User: The target is a TOBE domain-containing protein from an unclassified Zunongwangia.

Target sequence: MNTLKGEISAIHSSGSLSMLSILVKGLQLKVIVVETPETASYLRTGKEINLLFKETEVILACGPFSAISIENRIPGTIIKILQGELLSEIKISTLQGEITAVIANTAIEELQLSKNTEVIVMVKSNEIMLSE

Starting nanobody sequence: DVQLQASGGGSVQAGGSLRLSCVASQNISINDEMGWYRQVPGSQRERVALIQGDYTEYAGSVEGRFTISRDNAKNSIYLQMNNLKPEDSAVYYCRAFLKEFYWGQGTQVTVSS

The predicted pose of the binder on its target:
Amino acid sequence: MNTLKGEISAIHSSGSLSMLSILVKGLQLKVIVVETPETASYLRTGKEINLLFKETEVILACGPFSAISIENRIPGTIIKILQGELLSEIKISTLQGEITAVIANTAIEELQLSKNTEVIVMVKSNEIMLSE
Amino acid sequence: DVQLQASGGGSVQAGGSLRLSCVASQNISINDEMGWYRQVPGSQRERVALIQGDYTEYAGSVEGRFTISRDNAKNSIYLQMNNLKPEDSAVYYCRAFLKEFYWGQGTQVTVSS
């Protein structure tokens, strides 16, 4: 489980959904929750909060790519690859913290990922959970 | 297309100082990550310093000697390099992250013993 610590900087609610902007060391991340300020007291601007997301929900991009709908993009450098049989753990250093991705070995080979490769860490706003 | 122009490289004796500059061709937000990287021939490019908002990060080998700074009014970042060592000799590149990576042209830094 990846964990980043940030501060809620904006809340936009519609129905039972809220889109949060969360500031993490200068980077704005987007998180969607099925809660509102009326239903959850922690949903306040200025609140310190933990952002949690699974290693398996991390997408890595490198090189040129077409337009993509993923809003959360964190630049980083691969510092370690722990190879498994089908999947590998990739440790990525970012200004916001160390992030782990679990990536298929075939994708690692196709993208030629290695230590010191510059990558973009991507995670969907609905795959991030919050914890007080 | 974002263009980054790096300058300020040169030759200096060990213990000397240099200041690198990088100017972007378009407006860069304070929240856009900017940085300096360096490369020695035959090696991979390595991260030297990053800046995003008020946050900075340095490679361990340069911490305490190098300082990254930002002037948003001039769309610029700087790298002040003090107490230079021969192992700091490299081509230095600036990079911006604006939804994707943009790299500047390199500027050579050469430190003589």

All structures and binding effects here are predicted by computation, not measured.

With each chain numbered sequentially, the first trial makes I51M/K99E/F101D in the binder. How does it fare?

Advisor: It underperforms the starting design by a wide margin in silico, so the start remains the reference, the best design so far. Originally, binder I51 in CDR2 grazes target L95. In CDR3, K99 makes a backbone hydrogen bond to target R73, and F101 rests against target P75, E118, V119 and I120. The variant has no reliably predicted pose, so its contacts are unknown, and no single mutation can be blamed.

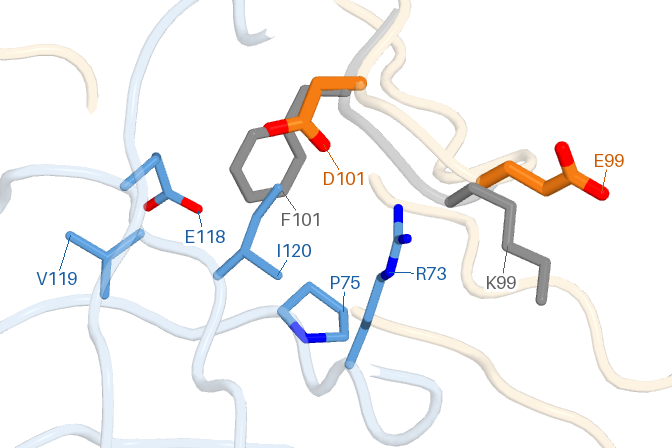
Binder F101D and K99E are laid onto the earlier design's pose near target R73, P75, E118, V119 and I120, with old side chains gray, new ones orange and target residues blue. In every panel, a dashed line is a polar contact in that particular model; the text follows the consensus of the predictions, so the two can differ.

User: What does K99I do on its own?

Advisor: This also greatly underperforms the reference. Where binder K99 makes its backbone bond to target R73, the I99 variant cannot be placed on the target with confidence. Isoleucine branches close to the main chain and may hinder the loop shape that this bond needs.

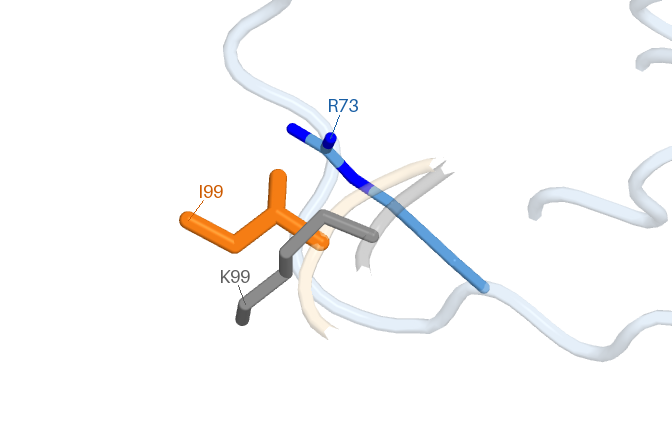
Binder K99I is shown with target R73.

User: And L98I, one position earlier in CDR3?

Advisor: L98I outperforms the start in silico and becomes the reference. Neither leucine nor isoleucine keeps a steady contact with the target here, so the contacts do not explain the gain.

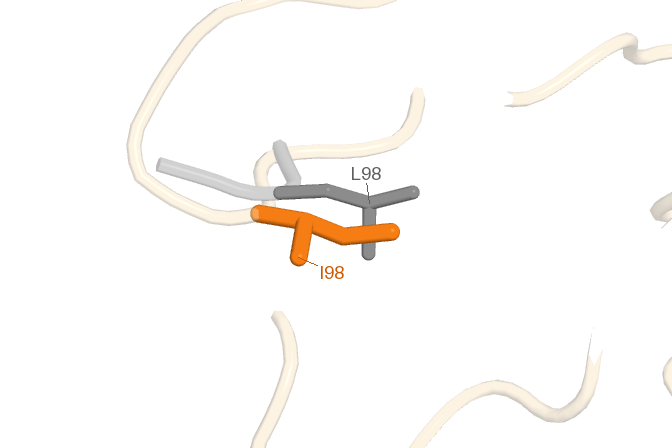
Binder L98I is shown with no target residue near enough to draw.

User: With L98I carried forward, what happens with D54E in CDR2?

Advisor: The variant comes out about level with the reference, and D54 stays. Glutamate keeps the negative charge and reaches one carbon farther, but neither side chain consistently meets the target, which fits the lack of change.

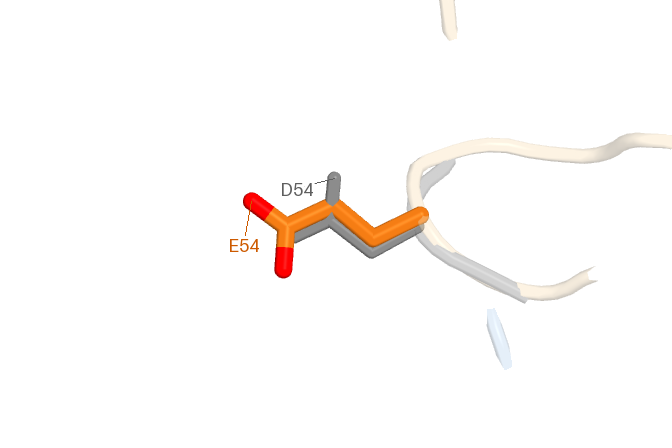
Binder D54E is shown without any target residue in drawing range.

User: How about E33Q in CDR1?

Advisor: It outperforms the reference and is kept alongside L98I. Binder residue 33 lies against target P75 both before and after. Glutamine has nearly the shape of glutamate but no charge, so it may be easier to accommodate beside a nonpolar proline ring, where access to water is reduced.

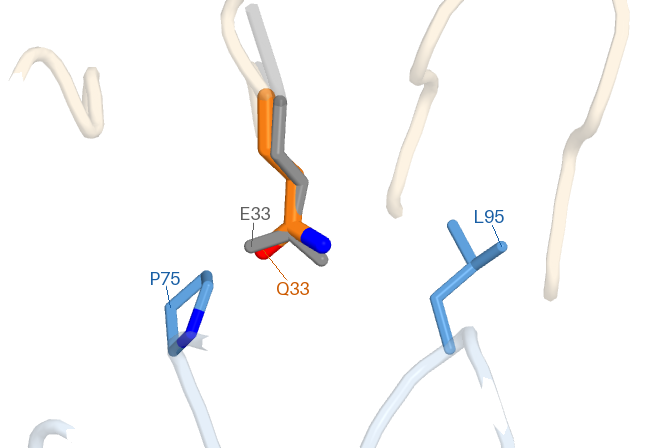
Binder E33Q appears with target P75 and L95.

User: What comes of F97I in CDR3?

Advisor: In silico it underperforms heavily, so F97 stays. The phenylalanine ring spans target R73, P75 and I120, whereas isoleucine reaches only P75. Binder Q33 also loses target P75, and binder Y37 loses its hydrogen bond and packing with target E118.

New contacts form, from binder N31 to target L27 and the Q28 backbone, and from binder Y55 to target L95, but they do not compensate. The pattern suggests that the nanobody sits differently without the ring.

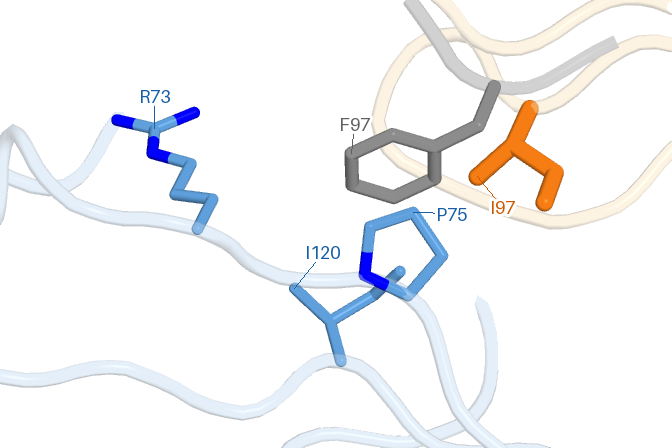
Binder F97I is drawn with target R73, P75 and I120.

User: What about F101D by itself?

Advisor: It underperforms the reference by a large margin and is dropped. Binder F101 covers target P75, E118, V119 and I120, while aspartate only brushes I120. Binder K99 also stops packing against target R73. A small, charged group is probably a poor cover for this largely nonpolar patch, and target E118 may repel it. This mutation could therefore have contributed to the first trial's result.

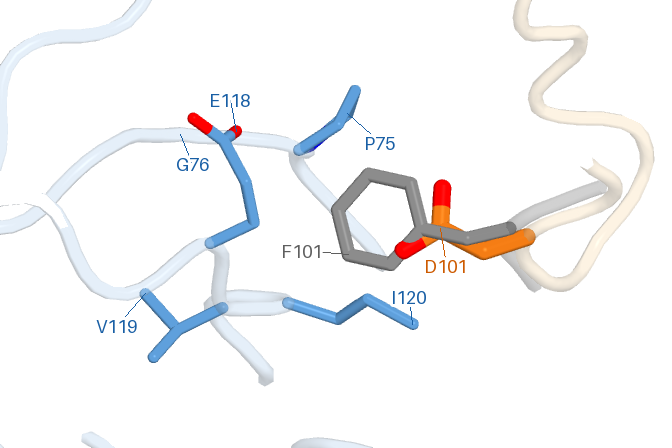
Binder F101D is shown with target P75, G76, E118, V119 and I120.

User: How does the combination E57L/K99G/E100Q do?

Advisor: Together these outperform the reference in silico, and all three are carried forward. In CDR2, binder E57 only skims target T94 and L95, whereas L57 settles against L95, a natural nonpolar pairing. Binder G99 gives up lysine's packing against target R73 but retains the backbone hydrogen bond, and Q100 lies against target F65 as E100 does. Binder framework residue R47 gains a hydrogen bond to the backbone of target S93. The trial cannot tell which mutation deserves the credit.

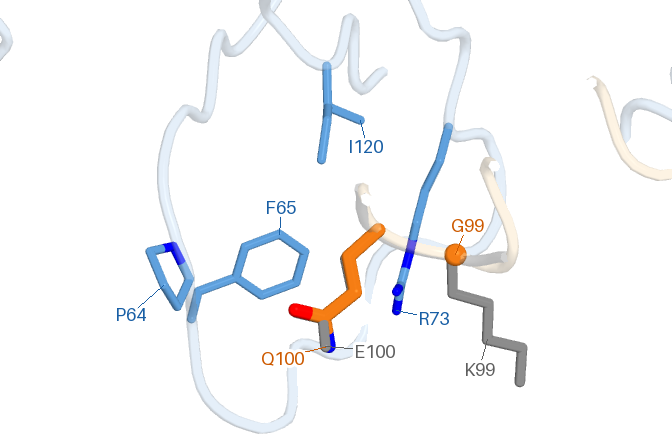
Binder K99G and E100Q appear with target P64, F65, R73 and I120.

User: What is the effect of N31S in CDR1?

Advisor: Predicted performance is essentially unchanged, and the reference keeps N31. Asparagine and serine both make only glancing contact with target G26, so exchanging these small polar side chains seems to matter little.

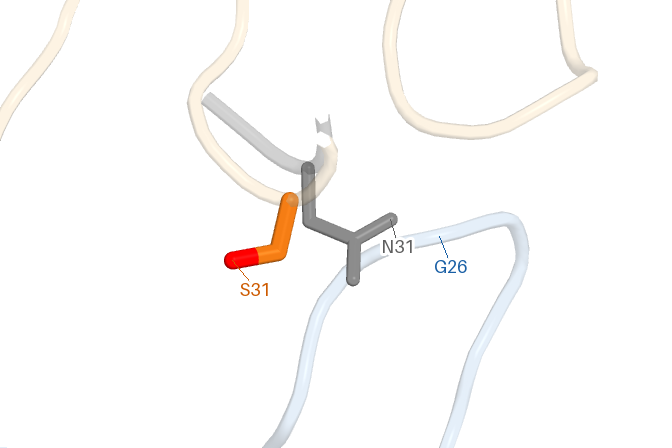
Binder N31S is drawn with target G26.

User: And L50T in CDR2?

Advisor: That underperforms the reference and is not kept. Binder L50 sits against target L95, which the shorter, more polar threonine hardly reaches. A hydrogen bond from binder Q44 to the backbone of target K115 also disappears. Reduced nonpolar cover over target L95 is a plausible cause.

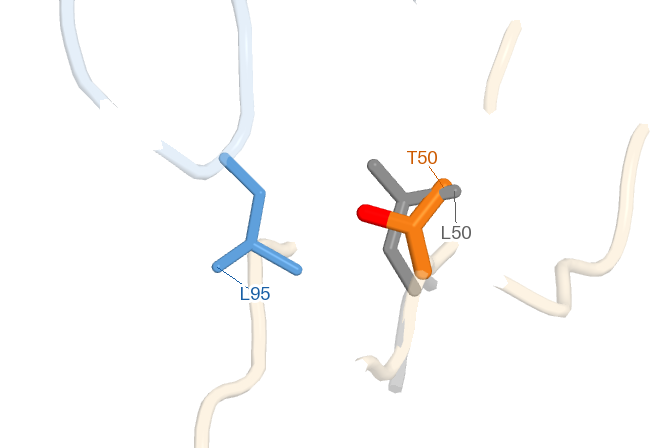
Binder L50T is shown beside target L95.

User: What happens with L57M/G99M?

Advisor: The pair underperforms in silico, leaving the reference as it is. Binder M57 still meets target L95, and M99 retains the backbone bond to target R73. Binder N31 gains a hydrogen bond to the target G26 backbone, while binder Q44 loses its bond to target K115. Flexible methionines may cost more to hold in place, or the loop may prefer glycine, but the two mutations' effects cannot be separated.

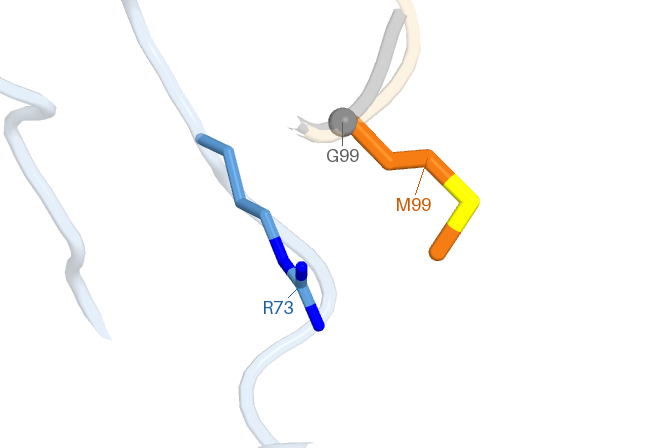
Binder G99M appears with target R73.

User: How does F97W compare?

Advisor: Tryptophan underperforms the reference, so phenylalanine stays. Both rings contact target R73, P75 and I120, and the differences lie elsewhere. Binder Q52 trades target L27 for L95, binder L57 loses target L95, and binder Q44 loses its bond to target K115. The bulkier ring may nudge the rest of the interface out of position. Together with F97I, this suggests a site suited to phenylalanine's size and shape.

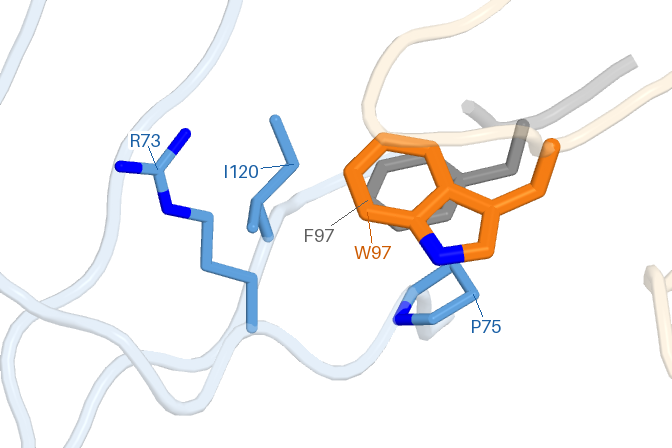
Binder F97W is drawn with target R73, P75 and I120.

User: What about L57I?

Advisor: It underperforms in silico, and L57 is retained. Either isomer rests against target L95, but with isoleucine, binder R47 loses its hydrogen bond to the backbone of target S93. Since the two are similarly hydrophobic, the position of the branch probably matters.

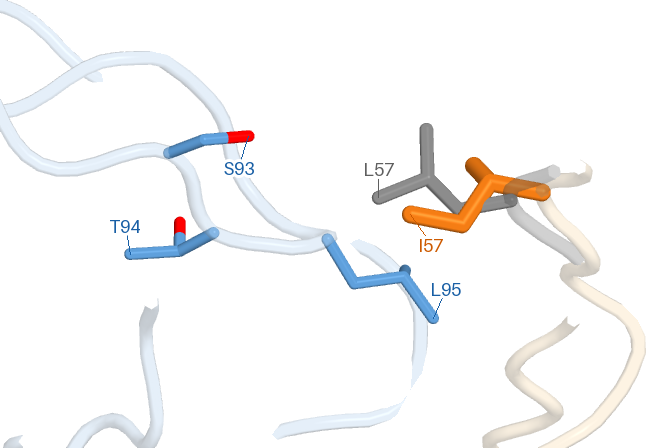
Binder L57I is shown with target S93, T94 and L95.

User: What does L50Y/Y55L do in CDR2?

Advisor: This variant underperforms the reference severely and is set aside. Binder Y50 contacts target L95 as leucine does, while binder residue 55 moves from target K25 to L95. Binder Q44 loses its bond to target K115, and binder R47 loses its bonds to the backbone and side chain of target S93. Crowding around target L95 might displace the framework, though neither mutation is tested alone.

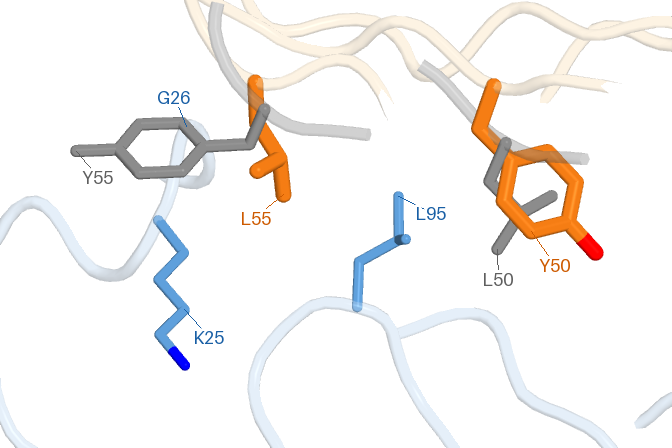
Binder L50Y and Y55L appear with target K25, G26 and L95.

User: And D32E/G53A?

Advisor: In silico the pair outperforms the reference, and both mutations are kept. Binder residue 32 in CDR1 has no lasting target contact as either aspartate or glutamate. In CDR2, G53 has none either, while A53 lightly touches target G26. Alanine might also stiffen the loop, but so small a contact change explains little, and neither mutation can be credited alone.

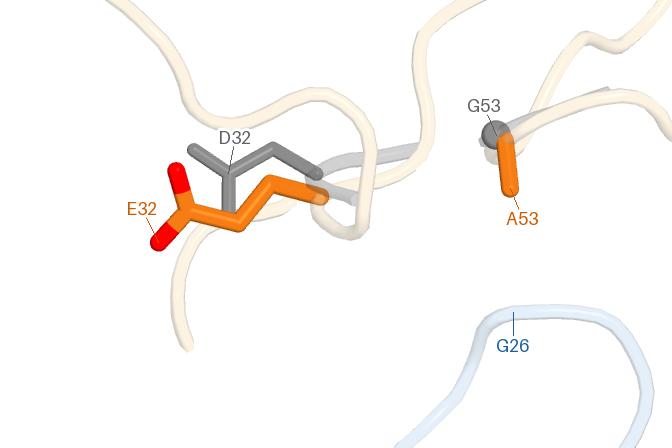
Binder D32E and G53A are drawn with target G26.

User: Which design is best overall?

Advisor: It is the one carrying D32E/E33Q/G53A/E57L/L98I/K99G/E100Q. It far outperforms the start in silico, and its interface is predicted with confidence.

Final sequence: DVQLQASGGGSVQAGGSLRLSCVASQNISINEQMGWYRQVPGSQRERVALIQADYTLYAGSVEGRFTISRDNAKNSIYLQMNNLKPEDSAVYYCRAFIGQFYWGQGTQVTVSS

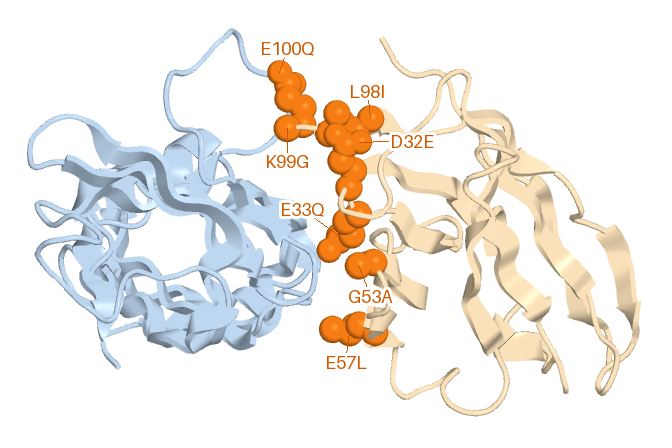
The whole final complex is shown with the target pale blue, the binder pale orange and the side chains that differ from the start as orange spheres.

User: What does this target want from a binder?

Advisor: The predictions favor phenylalanines at binder positions 97 and 101, covering the patch around target P75 and I120, and leucines at binder 50 and 57, against target L95. Shape appears to count as much as hydrophobicity, since even F97W and L57I underperform.

Polar contacts surround these patches in the final model. Binder Y37 hydrogen bonds to target E118, with which binder R95 forms a salt bridge, while binder R47 bonds to target S93 and binder Q52 to target Q96. None of these binder positions is varied, so their preferences are untested. Binder Y55 lies against target K25 and L95.

The predictions also favor neutral glutamine at binder 33 and isoleucine at 98, although neither is among the final contacts. Binder G99, with its backbone bond to target R73, and Q100, which packs against target F65 and bonds to its backbone, are supported only in combination, as are E32 and A53.

The changes to avoid, by these predictions, are aspartate at binder 101, isoleucine at 57, 97 or 99, tryptophan at 97, threonine at 50, and the pairs L50Y/Y55L and L57M/G99M.